The target is large ribosomal subunit protein bL21c.

Target sequence: MLYAIIEASGKQLWIEPGFFYDLNRIEANPGDSIFFERVLLVKNNEEILVGNPCLSRVKVEATVLRHLRAKKVLVYKMKPKKGTRLKQGHRQDLTRIMINSIHINNKVVTK

Starting nanobody, numbered sequentially rather than by an antibody scheme: QVQLVESGGGLVQAGGSLRLSCAASESISSFDSIGWFRQAPGPEREFVATIDFVDLILYYRNSVKGRFTISRDNAKNTVYLQMNNMKPEDTAVYYCAASYRPKGLRPESFDYWGQGTQVTVSS

This is the structural model for those sequences.
Amino acid sequence: MLYAIIEASGKQLWIEPGFFYDLNRIEANPGDSIFFERVLLVKNNEEILVGNPCLSRVKVEATVLRHLRAKKVLVYKMKPKKGTRLKQGHRQDLTRIMINSIHINNKVVTK
Amino acid sequence: QVQLVESGGGLVQAGGSLRLSCAASESISSFDSIGWFRQAPGPEREFVATIDFVDLILYYRNSVKGRFTISRDNAKNTVYLQMNNMKPEDTAVYYCAASYRPKGLRPESFDYWGQGTQVTVSS
């Protein structure tokens, strides 16, 4: 089993090569490459590499797939003297990325 | 006043390599973003490769991925662009650019620019 934990935008993400993930909007074009260098952990079968706090010489390669908007979330506002609710639609801008590979010492790690 | 100075440009044959350097007058890790843009004959500068220091993310334009590598040496306040397997389409003036605002990869998002260095790839 091959996976890594990265830190981006103040969140930790568990990622695997071959899967896609949605991140807060990144101003990059579809097809552009992204390398994450803030990598906290890599699991490679029975081996676990744990950073202190980050692993040096580890990068996670991804490709921008497309931009999208998150599903609409209703936000209610309650007024103290009335049971009135104010609905607000909110949709967060997201960027879908494909995780291509995990690199250790500039070498792609394969399952 | 932030100053960025590019070096390493020149003439190279197709398939060859060049390494560009951008020396900054300040610590490069104090920027939110720093990297490389280029301008071929025509009106627009285009993104090539950048480092986002807020999340330690490297970005590469699709046309250069696998051929170009951005790197840095914090002790020397220098950012590098290693350009391998160069093509005539890579011919341009290359600019180093930096910003304290990581608002994107467009030229308009960058506040400080070097003077540029010419890179020419002959066939």

All structures and binding outcomes here are computed predictions, not measurements.

Step 1 mutates the binder with D55→E/G104→T, and the predicted interaction gains strength over the starting design. In CDR2, E55 keeps the hydrogen bond to the backbone of target S9 but gives up the contact with target A8 and the salt bridge to R38. In CDR3, where glycine only grazed target E27, T104 hydrogen-bonds to it, and binder R106 adds a salt bridge. The gains at E27 may outweigh the losses, though neither mutation is isolated. This variant becomes the current lead.

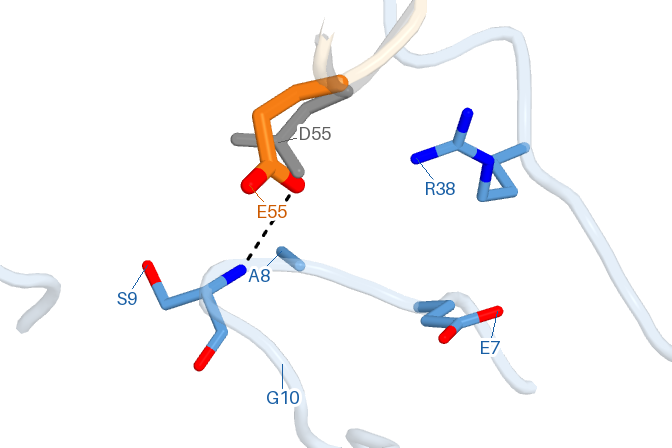
D55→E near target A8, S9 and R38, with the old side chain gray, the new one orange and target residues blue. Throughout, dashed lines are the polar contacts of just the one model drawn; the text counts only contacts that most of the models share.

Step 2, L105→V, improves predicted affinity over the current lead. Leucine rested against target E27 and A28. Valine keeps A28 and makes a backbone-to-backbone hydrogen bond with E27, as binder K103 now does too. The shorter side chain probably lets CDR3 settle closer to this target loop. V105 is carried forward.

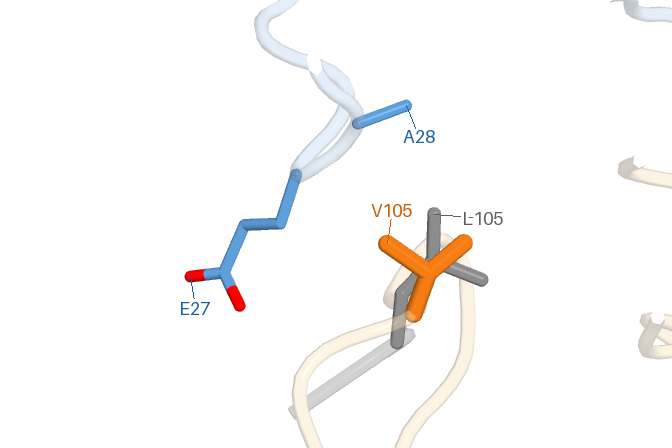
L105→V beside target E27 and A28.

In step 3, judged against the current lead, L58→E/Y59→H greatly diminishes predicted binding. In the lead, CDR2 residue L58 pairs its backbone with target F35 and leans on F35 and E37, while Y59 covers target I26 and I34. The variant has no reliable pose. A carboxylate near E37 and reduced cover for the isoleucines are both plausible causes.

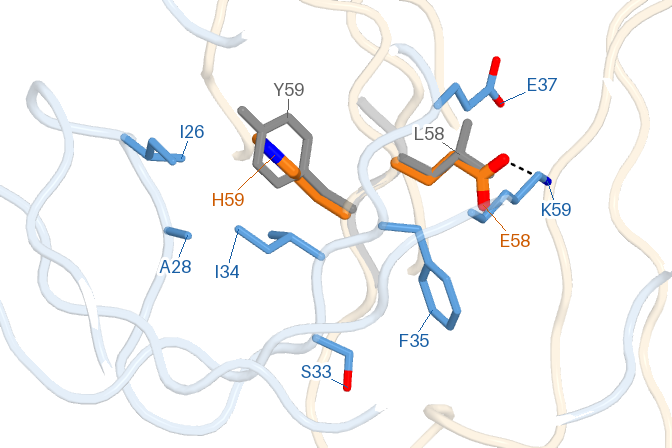
L58→E/Y59→H among target I26, I34, F35 and E37.

In step 4, modelled binding strength for F53→Q/Y59→S is lower than for the current lead. F53 in CDR2 only brushed target R38, and glutamine finds no steady partner. S59 scarcely reaches target I26, S33 and I34. Losing the ring over the isoleucines is a likely cost, although Q53 may contribute.

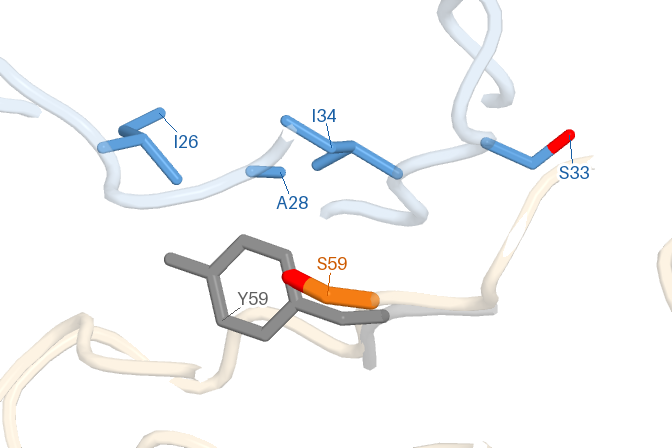
Y59→S near target I26, S33 and I34.

With E55→R/T104→D in place for step 5, the binder is expected to bind worse than the current lead. R55 loses the bond to target S9 and just skims R38, a like charge. D104 still touches target E27, also a like charge, but without threonine's hydrogen bond. The backbone bond from binder K103 to E27 goes too. Repulsion at either site could be responsible.

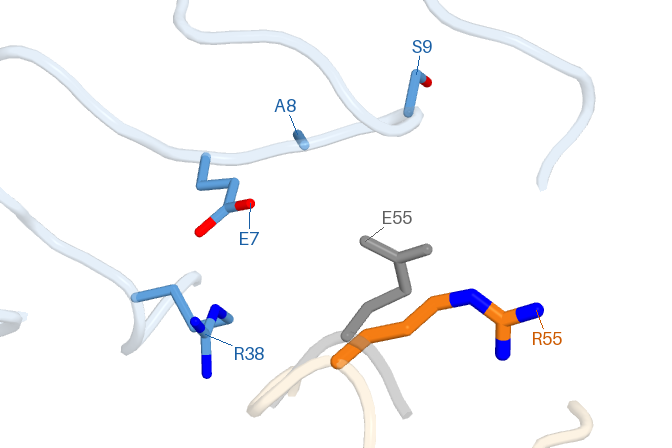
E55→R near target S9 and R38.

In step 6, the interaction made by E55→L loses predicted strength against the current lead. Leucine cannot make glutamate's hydrogen bond to the target S9 backbone and hardly meets S9 or R38. Binder V54 also loses its backbone bond to R38. This single mutation suggests that position 55 benefits from a hydrogen-bond acceptor.

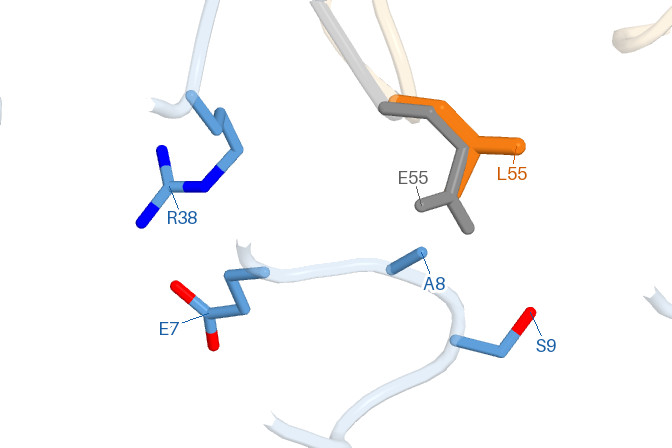
E55→L near target S9 and R38.

Step 7, E55→D/L58→F, brings a large decline in predicted affinity from the current lead. D55 keeps the bond to target S9 and recovers the A8 contact and R38 salt bridge. F58 retains backbone pairing with target F35 and contact with E37, but its side chain no longer rests on F35. The ring may fit poorly, though the paired mutations leave the cause open.

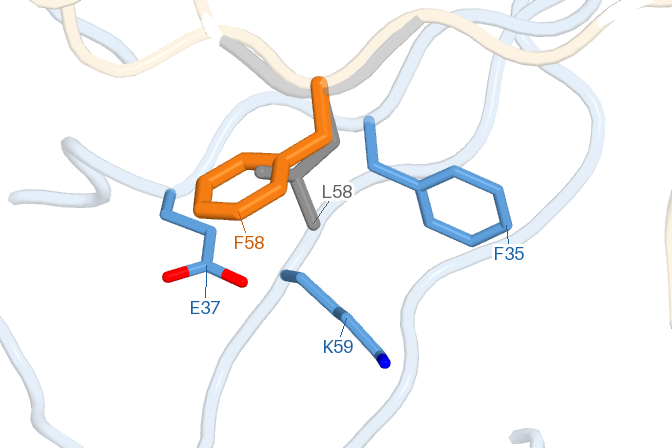
L58→F beside target F35, E37 and K59.

In step 8, measured against the current lead, F53→E/V105→P is predicted to weaken binding severely, and no dependable pose emerges. F53 had little target contact to lose, whereas V105 touched target A28 and bonded to the E27 backbone. Proline lacks an amide hydrogen and constrains the loop, which could disrupt that arrangement. The new charge at 53 may also matter.

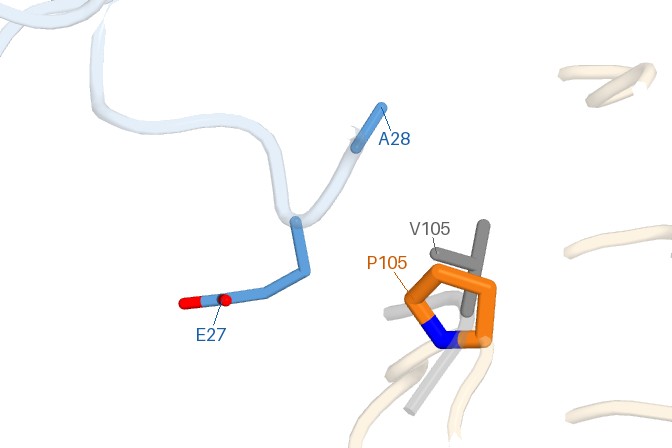
V105→P beside target E27 and A28.

In step 9, computed binding strength for V105→H is below that of the current lead. Histidine touches target E27 and A28 and bonds to the E27 backbone, but valine's backbone-to-backbone bond is gone, and binder T104 no longer nestles against E27. As with leucine, a larger side chain seems to hinder the loop's close approach.

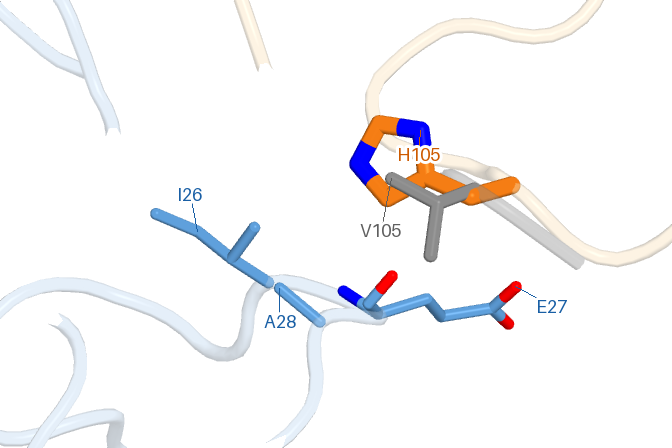
V105→H near target I26, E27 and A28.

With L58→M in step 10, the binder is expected to bind far worse than the current lead. Methionine keeps leucine's backbone bond to target F35 and its contacts with F35 and E37, and also reaches target K59. Binder T104 loses some contact with E27, but these small differences do not explain so large a drop.

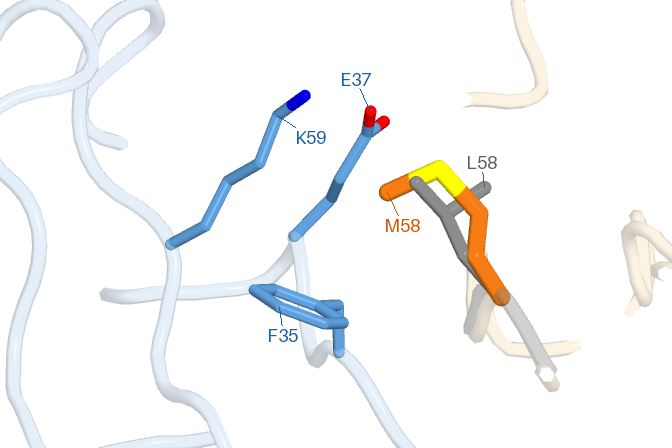
L58→M among target F35, E37 and K59.

In step 11, the predicted interaction for L58→P/R106→N is much weaker than the current lead's, with no trustworthy pose. Proline cannot donate a backbone hydrogen bond, which probably disturbs the pairing of position 58 with target F35. Asparagine also removes the positive side chain that lay against target E27.

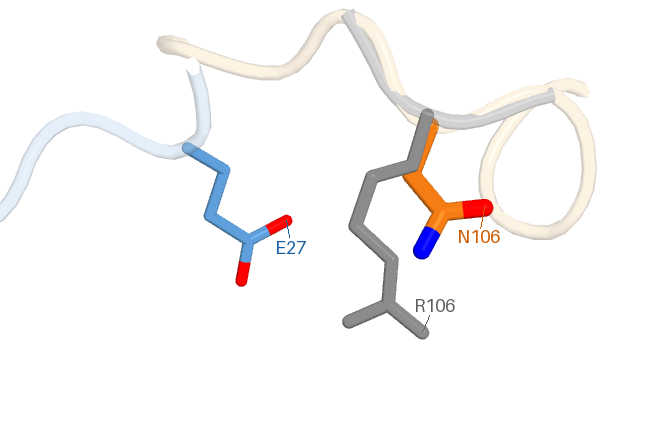
R106→N near target E27, with the variant overlaid on the lead's pose.

Step 12, Y59→Q/T104→S, shows a steep fall in predicted affinity from the current lead, and the binder cannot be placed with confidence. Glutamine removes the aromatic surface over target I26 and I34. Serine keeps a hydroxyl that might bond to target E27 but lacks threonine's methyl group. The loss of tyrosine is the likelier cause, though it is not tested alone.

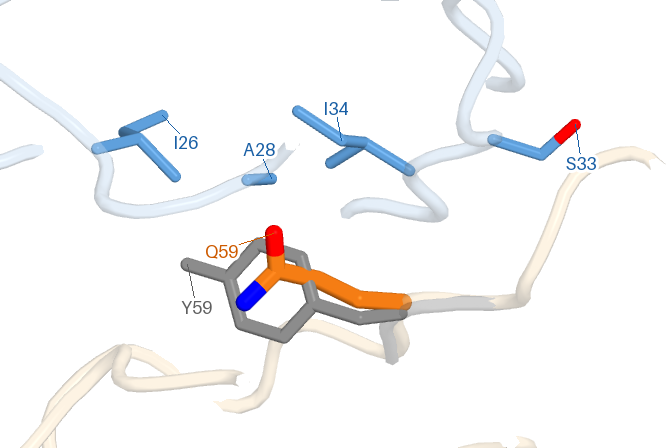
Y59→Q near target I26 and I34, with the variant overlaid on the lead's pose.

In step 13, compared with the current lead, L56→I sharply reduces modelled binding. This CDR2 position keeps its backbone bond with target E37 and its contact with R38, and now also leans on E37. Binder V54 loses its backbone bond to R38. Branching next to the backbone may be awkward here, but the contacts hardly account for the size of the loss.

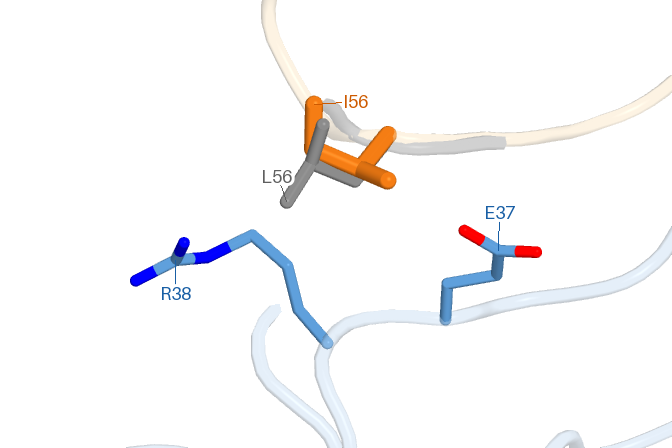
L56→I beside target E37 and R38.

In step 14, predicted binding strength for F53→Y/I57→L is far lower than for the current lead. Y53 does not keep even the faint touch on target R38. In CDR2, I57 contacted target F36, and leucine reaches both F36 and I34, while binder V54 again loses its bond to R38. The added hydrophobic contact evidently does not compensate, and the cause remains unclear.

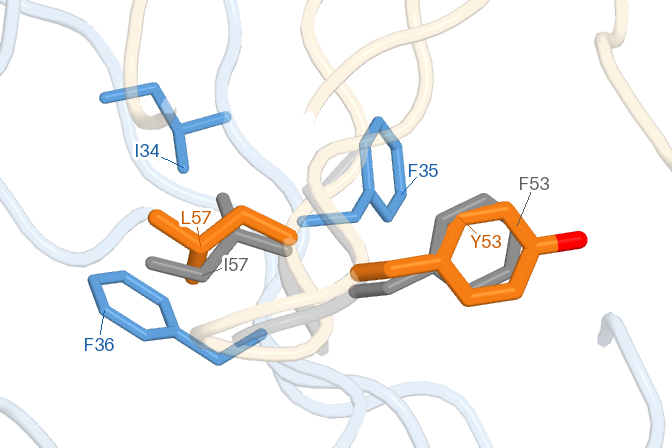
F53→Y/I57→L, with target I34, F35 and F36.

With E55→D/L56→P in step 15, the binder is expected to bind much worse than the current lead. D55 keeps the bond to the target S9 backbone, and P56 preserves backbone bonding with E37 and contact with R38. Binder V54 loses its bond to R38. Proline may strain CDR2, but the largely unchanged contacts give no clear explanation.

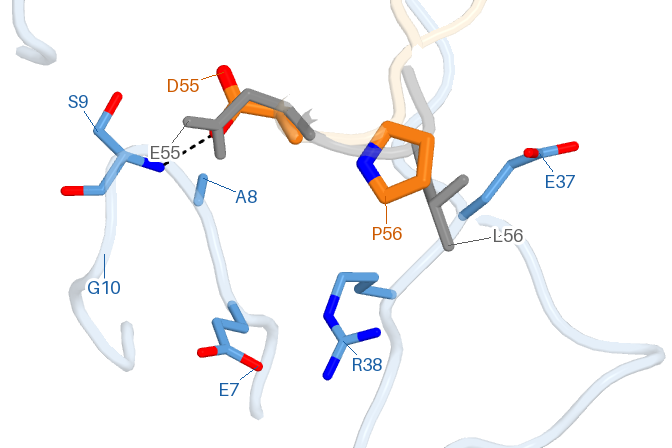
E55→D/L56→P near target S9, E37 and R38.

In step 16, the predicted interaction for L56→F/I57→V gains strength over the current lead. F56 keeps the backbone bond with target E37 and lies against R38, where an aromatic ring can favor a positive charge. V57 touches target I34 as well as F36. Binder E55 adds a hydrogen bond to S9, and framework F47 meets target D32. The bond from V54 to R38 disappears here too, so its loss alone is unlikely to explain the earlier declines. Both mutations are kept, and neither can be credited separately.

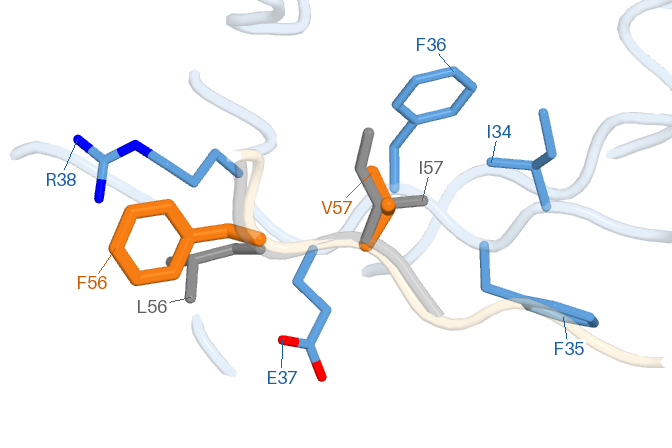
L56→F/I57→V along target I34, F36, E37 and R38.

The best design overall carries D55→E/L56→F/I57→V/G104→T/L105→V. It has a confidently modelled interface and is predicted to bind far better than the starting nanobody.

Final sequence: QVQLVESGGGLVQAGGSLRLSCAASESISSFDSIGWFRQAPGPEREFVATIDFVEFVLYYRNSVKGRFTISRDNAKNTVYLQMNNMKPEDTAVYYCAASYRPKTVRPESFDYWGQGTQVTVSS

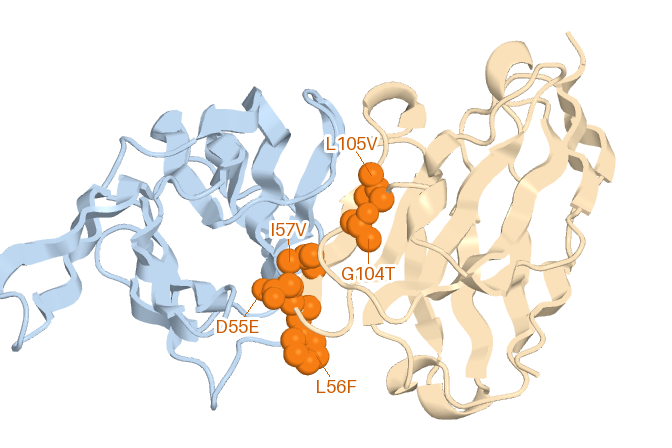
The final complex, with the target pale blue, the binder pale orange and side chains that differ from the start as orange spheres.

The predictions favor a binder that pairs with the target strand from S33 to E37, through backbone bonds from binder positions 56, 58 and 60. Along this stretch they favor F56 against target R38 together with a compact V57 on I34 and F36, leucine at 58 on F35, and tyrosine at 59 over I26 and I34. An acceptor such as E55 suits target S9. Binder framework residues N62, K65 and R72 support the interface, the last through a salt bridge to target E37. At target E27 and A28, the preferred CDR3 has a small V105, flanked by the hydroxyl-bearing T104 and a positive R106.

The clearest things to avoid, each predicted to weaken binding on its own, are leucine at 55, isoleucine at 56, methionine at 58 and the bulkier leucine or histidine at 105. Evidence from paired mutations also argues against prolines at backbone-bonding positions, like charges facing target E27, E37 or R38, and any of the tested replacements for binder F53, L58 or Y59.